Q: Which surface of the target does this antibody Fv cover?

A: It covers a helix of bacterial large ribosomal subunit protein uL23, the loop and strand that follow, and the nearby N-terminus. Every structure and binding effect discussed here is computed, not measured.

Q: Here is the target: MKFAEDIIFAPVVSEKTYDLIETSNTYTFMVDPRANKTEIRLAVAGIFDVTVLNVNTANRKGKVKRTGNVVAKRKSSKRAYVTLAAGDSIDIFGV

And the starting Fv, numbered sequentially along each chain: VH: EVTLKESGPALVKPTQTLTLTCTFSGFSLTTGAEAVGWIRQPPGKALEWLANINSKDLKRYNPSLKNRLTISKDTSKNQVVLTMTNMDPVDTATYYCARMYGQVFAVWGQGTMVTVSS VL: DIQMTQSPSSLSASVGDRVTITCLASEDRYDMLAWYQQKPGKAPKLLIYAADTLESGVPSRFSGSGSGTDYTLTISSLQPEDFATYYCQQALRTPLTFGGGTKVEIK

Predicted complex (target, then binder):
Amino acid sequence: MKFAEDIIFAPVVSEKTYDLIETSNTYTFMVDPRANKTEIRLAVAGIFDVTVLNVNTANRKGKVKRTGNVVAKRKSSKRAYVTLAAGDSIDIFGV
Amino acid sequence: EVTLKESGPALVKPTQTLTLTCTFSGFSLTTGAEAVGWIRQPPGKALEWLANINSKDLKRYNPSLKNRLTISKDTSKNQVVLTMTNMDPVDTATYYCARMYGQVFAVWGQGTMVTVSS
Amino acid sequence: DIQMTQSPSSLSASVGDRVTITCLASEDRYDMLAWYQQKPGKAPKLLIYAADTLESGVPSRFSGSGSGTDYTLTISSLQPEDFATYYCQQALRTPLTFGGGTKVEIK
């Protein structure tokens, strides 16, 4: 099974996610909602060549919208909070 | 189907430099989180990791051997090359290359036996 | 370097037996532990990664468990094709290190 190519979508960049980097060396990513913690962990370790200690996830439910008789659901999303070993980092801006 | 195959000399004299080539198919080292690693196994002994290289040309070496090892890749040929300087009889082993997922060796080549003797 | 200690170094068992192999890491591996099977004259084959995740195509009689420093490979009902040497590997951080191996022999 191929883990990495379509699992990690983009870094999530905000003051809160920067604080997580500074306080706990934890990076935040948007990931495939179908990916589990193990898949995310292996993908991040492989893509960035870093030691991953822990992954936590939070799902963001797609909202249901009704326009006339048409019902549409916005795409679900998942955030991953990836904690790296001390001394490891990911350059989420440059490259 | 993913395959890897090691090639190189079966016999090397002490002090010489060993060059091994891993030729693989079914994946590439051009994008994504793909990596190839080298592992050796002396006859009747445990496995020992040597080095690995990923699609971004990031390289890791076993620190007990780091001054002796060089790893490189040729992405157009789907090849990874390992060189090991100053060979000694204790380096006699089967040498494997393997496709890596993170730091797990998911698919292995058949291995090539390298004997170091006068 | 992380020391990986496997026990036992060898064992004899009969077809149908439940076999348990242990792997102790010198420090927490955060479940980044893999198991490999190697038959004589052949390359190792990945069985389990991330401590408990079965690789595709591996029979369900193989299972992995453990956390922290203590990890276990279990074969629930040993088959003739399972007589081999088994290695654990810590996959958390380089230098990547392997256990000394456990040889499973026919009784």

Before I order heavy L58V with light R29E, tell me: do they hurt binding?

A: Yes, predicted binding suffers. Heavy L58 rests against target D49, while light R29 only grazes target R41. The variant has no reliable pose to show which substitution matters. The start remains the incumbent, the best design so far, on which each round builds.

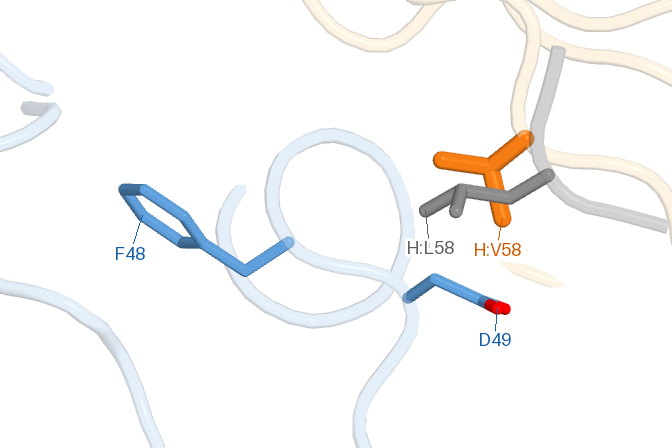
Heavy L58V near target F48 and D49, with the old side chain gray, the new one orange and target residues blue. Throughout, dashed lines are the polar contacts of just the one model drawn; the description keeps to bonds found in a majority of the models.

Q: Quick check on heavy R60Y with light Y49V: gain, loss, or wash?

A: A predicted loss. Heavy R60 forms a salt bridge with target D49, and light Y49, a framework residue, lies against target T38 and L42. The new pose is uncertain, but losing either the charge or the ring could be costly.

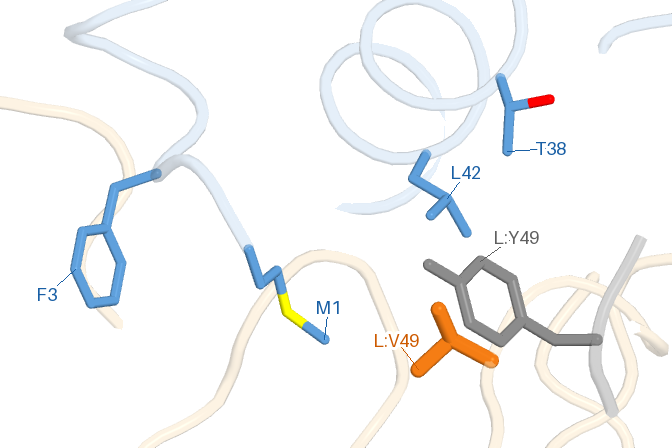
Light Y49V near target M1, F3, T38 and L42.

Q: Your verdict on light Y30D with light L92N: help, hindrance, or neither?

A: A large hindrance, as modelled. Light Y30 hydrogen-bonds through its backbone to target R41 and touches target L53, while light L92 meets target T51. Small polar replacements may sacrifice that packing, though the variant cannot be placed confidently.

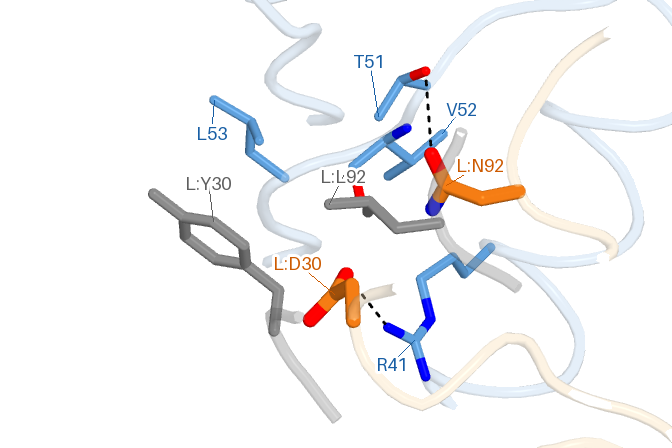
Light L92N and Y30D near target R41, T51, V52 and L53.

Q: Would light R29K with light L92I hurt binding?

A: Yes, predicted binding suffers badly. Both substitutions look conservative, and no dependable pose emerges. Isoleucine branches closer to the backbone and may fit poorly against target T51, but its effect is not isolated.

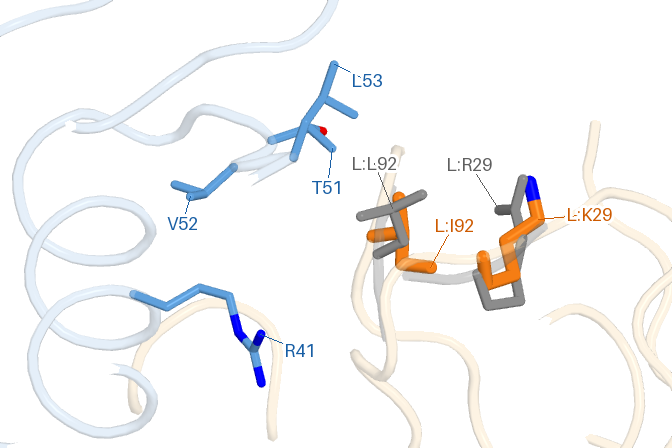
Light L92I and R29K near target R41, T51, V52 and L53.

Q: Light Y30T alone: gain, loss, or wash?

A: A computed loss. The new contacts are unresolved, but threonine keeps the backbone that bonds to target R41, so the missing ring against target L53 is a plausible cause.

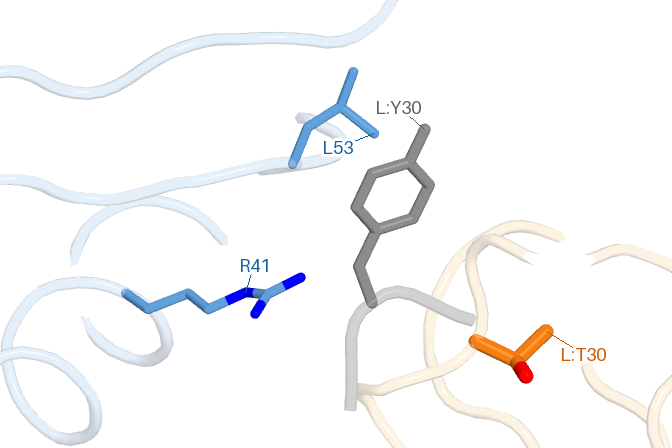
Light Y30T, laid onto the earlier pose, near target R41 and L53.

Q: Heavy E34N with light R29I: help, hindrance, or neither?

A: A predicted help, and the pair joins the incumbent. Heavy E34 in CDR-H1 has no steady contact, whereas asparagine brushes target E5. Light 29 still just grazes target R41. Removing a negative charge near target E5 may ease repulsion, though neither substitution can take sole credit.

Elsewhere, heavy A33 gains packing with target A43, heavy R60 does so with target D49, and heavy N54 bonds to the backbone of target G46. Heavy K56 loses its bond to the backbone of target I47.

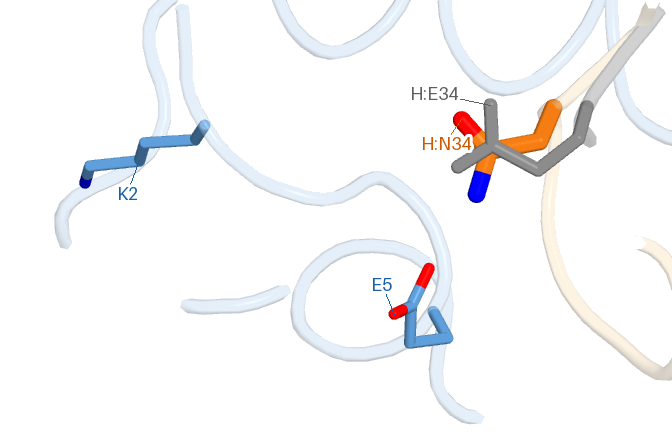
Heavy E34N near target K2 and E5.

Q: Before I order heavy A33N with light L92P, do they hurt?

A: Yes, severely, in the prediction. Heavy A33 nestles against target A43, G46 and I47, where asparagine may be too large. Proline could also distort CDR-L3 beside target T51. Without a trustworthy pose, both remain guesses.

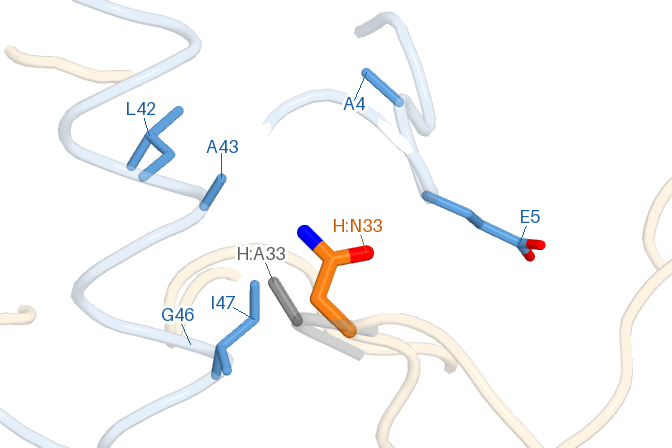
Heavy A33N near target A43, G46 and I47.

Q: Quick check on light T53N: gain, loss, or wash?

A: A predicted gain, carried forward. Threonine at this CDR-L2 position makes no steady contact, while asparagine just reaches target T38. An amide may suit that polar neighbor, but so faint a contact explains little.

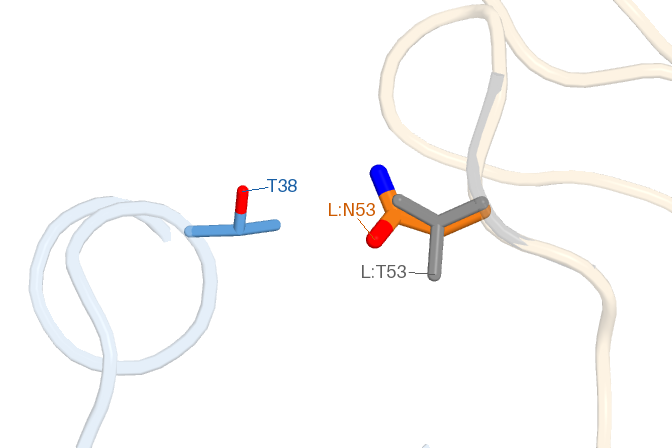
Light T53N near target T38.

Q: What is your verdict on heavy L58G with light Y30S?

A: A hindrance to modelled binding. Glycine gives up the contact with target D49. Serine keeps the backbone bond to target R41 but loses target L53, again suggesting that the ring matters. Heavy N54 and K56 also lose their contacts with target G46 and I47, respectively, so CDR-H2 may loosen too.

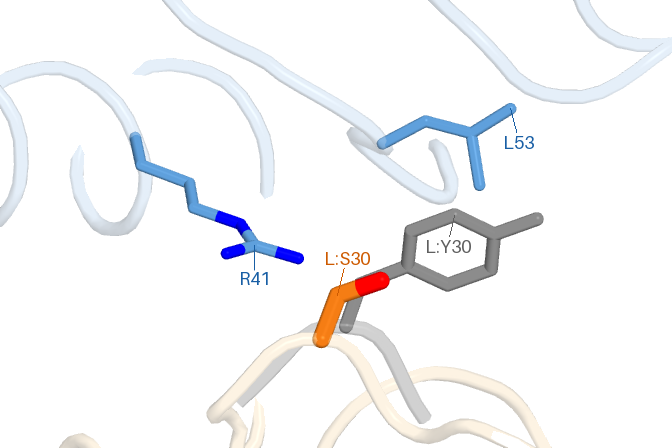
Light Y30S near target R41 and L53.

Q: Does light Y49K hurt binding?

A: Yes, predicted binding falls sharply. In the incumbent, this tyrosine lies against target M1, T38 and L42. The variant yields no clear pose, but a flexible, charged lysine probably cannot replace a broad ring on this largely nonpolar patch.

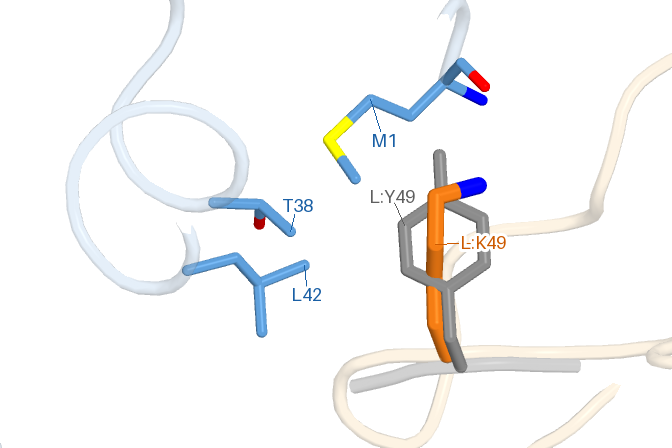
Light Y49K near target M1, T38 and L42.

Q: Heavy Q103H with light S56N: gain, loss, or wash?

A: A computed gain, and both enter the incumbent. Before and after, heavy 103 only skims target D49 and V50, as light 56 does target M1. Heavy L58 picks up target F48, while heavy A33 loses target G46 and heavy A106 loses target F3. These shifts do not clearly explain the gain.

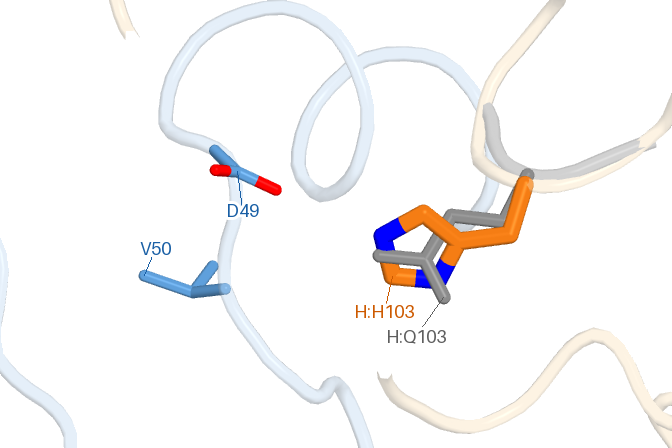
Heavy Q103H near target D49 and V50.

Q: Is heavy G102Q a help, a hindrance, or neither?

A: A major hindrance, by prediction. This CDR-H3 glycine sits close to target L42, A45 and G46 on the helix. Glutamine gives no convincing pose, perhaps because a side chain has no room there or because the loop needs glycine's flexibility.

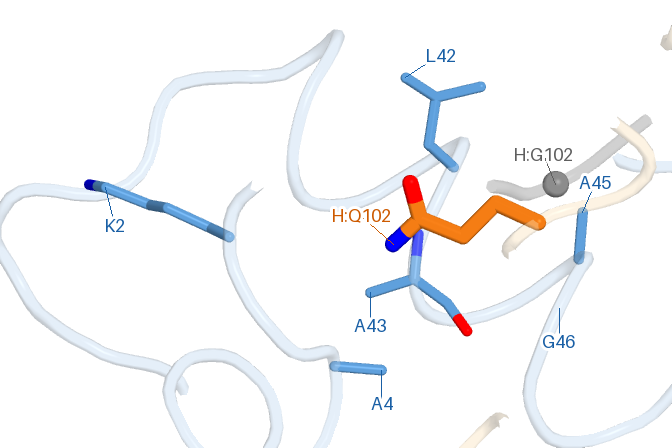
Heavy G102Q near target L42, A43, A45 and G46.

Q: Before I order heavy L58W with light Y49V, will binding suffer?

A: Yes, it is expected to suffer greatly. Heavy L58 lies against target F48 and D49, where tryptophan may be too bulky, and valine again removes the ring covering target M1, T38 and L42. The pose is unresolved, and this round cannot divide the blame.

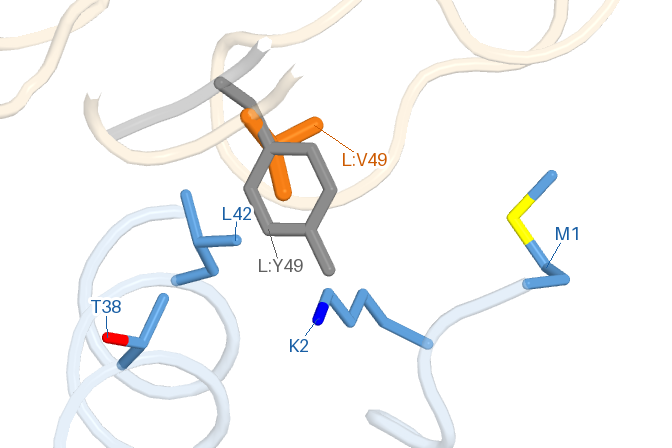
Light Y49V near target M1, K2, T38 and L42.

Q: Heavy N54Y with heavy K56F: gain, loss, or wash?

A: A predicted wash, so the incumbent stays. Heavy N54 bonds to the backbone of target G46 and I47; tyrosine keeps the first bond and swaps the second for packing. Heavy K56 touches target I47 and F48, but phenylalanine touches only the former.

Heavy R60 trades its salt bridge for bonds to the backbone of target G46 and I47, heavy Y101 gains target I7, and heavy L58 loses its packing. The gains and losses seem to cancel.

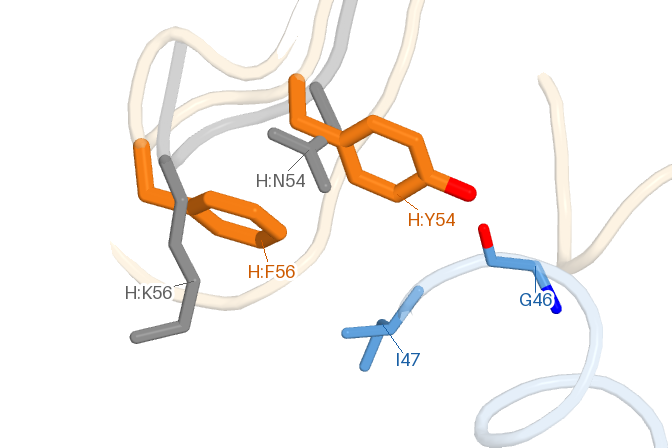
Heavy N54Y and K56F near target G46 and I47, with the old binder laid onto the new pose.

Q: Heavy L58F with light N56S: help, hindrance, or neither?

A: Neither, as computed, and the incumbent stands. Phenylalanine covers target F48 and D49 as leucine does, and light 56 still skims target M1. Restoring serine without apparent cost hints that heavy Q103H drives the earlier gain, unless phenylalanine is masking a loss.

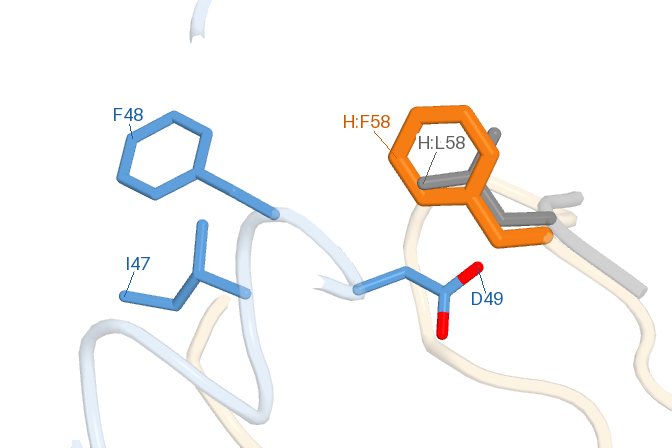
Heavy L58F near target I47, F48 and D49.

Q: Would heavy G102R with light Y30G hurt?

A: Yes, modelled binding drops steeply. No credible pose results. Arginine may crowd the target helix, while glycine removes the ring that meets target L53. Both positions also fare poorly when substituted alone.

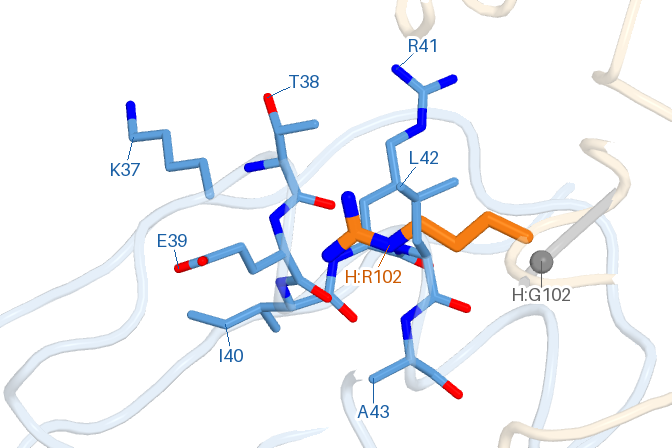
Heavy G102R, laid onto the earlier pose, near target residues K37 through A43.

Q: Quick check on light I29E with light A50T: gain, loss, or wash?

A: A wash in the prediction, so neither is kept. Light 29 still grazes target R41. Light A50 scarcely reaches target T38, whereas threonine settles against target T38 and L42. Heavy A33 regains target G46 and heavy A106 regains target F3, yet the added contact brings no net benefit.

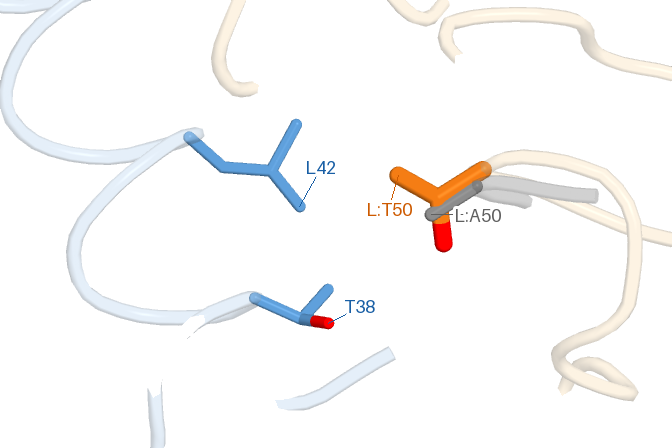
Light A50T near target T38 and L42.

Q: Your verdict on light N53Y?

A: A predicted hindrance. Tyrosine both hydrogen-bonds to and presses against target T38, which asparagine merely brushes. The contacts therefore do not explain the loss.

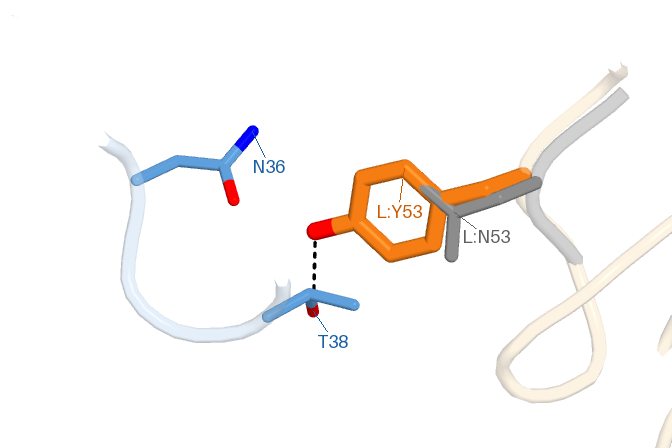
Light N53Y near target N36 and T38.

Q: Which design comes out best?

A: The incumbent carrying heavy E34N and Q103H with light R29I, T53N and S56N. Its predicted binding is far better than the start's, and its interface is confidently modelled.

Its sequence is: VH: EVTLKESGPALVKPTQTLTLTCTFSGFSLTTGANAVGWIRQPPGKALEWLANINSKDLKRYNPSLKNRLTISKDTSKNQVVLTMTNMDPVDTATYYCARMYGHVFAVWGQGTMVTVSS VL: DIQMTQSPSSLSASVGDRVTITCLASEDIYDMLAWYQQKPGKAPKLLIYAADNLENGVPSRFSGSGSGTDYTLTISSLQPEDFATYYCQQALRTPLTFGGGTKVEIK

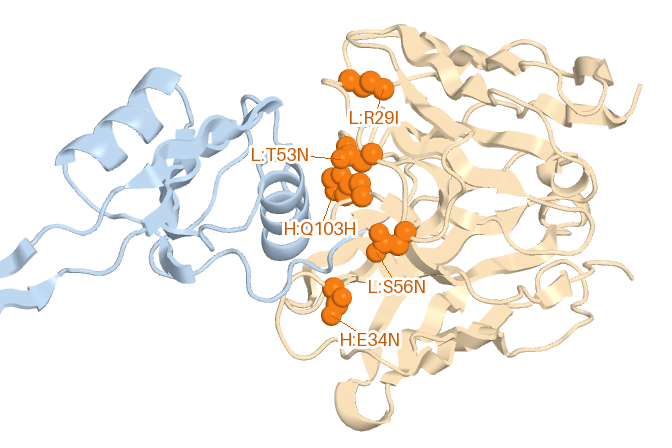
The whole final complex, with the target pale blue, the binder pale orange and side chains that differ from the start as orange spheres.

Q: So what does this target want from a binder?

A: The predictions favor tyrosine at light 49 against target M1, T38 and L42, tyrosine at light 30 beside target R41 and L53, glycine at heavy 102 facing the helix, and asparagine at light 53 near target T38. Single substitutions support each of these.

Paired substitutions suggest, less firmly, leucine at light 92 against target T51, a small residue at heavy 33, leucine or phenylalanine at heavy 58, and histidine at heavy 103. They also point to arginine at heavy 60 for target D49 and a neutral amide at heavy 34, which hydrogen-bonds to target E5 in the best design. Heavy R99, Y101 and V104 and light E55 cover the target's N-terminal stretch, though no round varies them.

The predictions disfavor stripping away the rings at light 30 and 49, putting long side chains at heavy 102, or placing tyrosine at light 53. Extra contacts alone are no reason to expect tighter binding.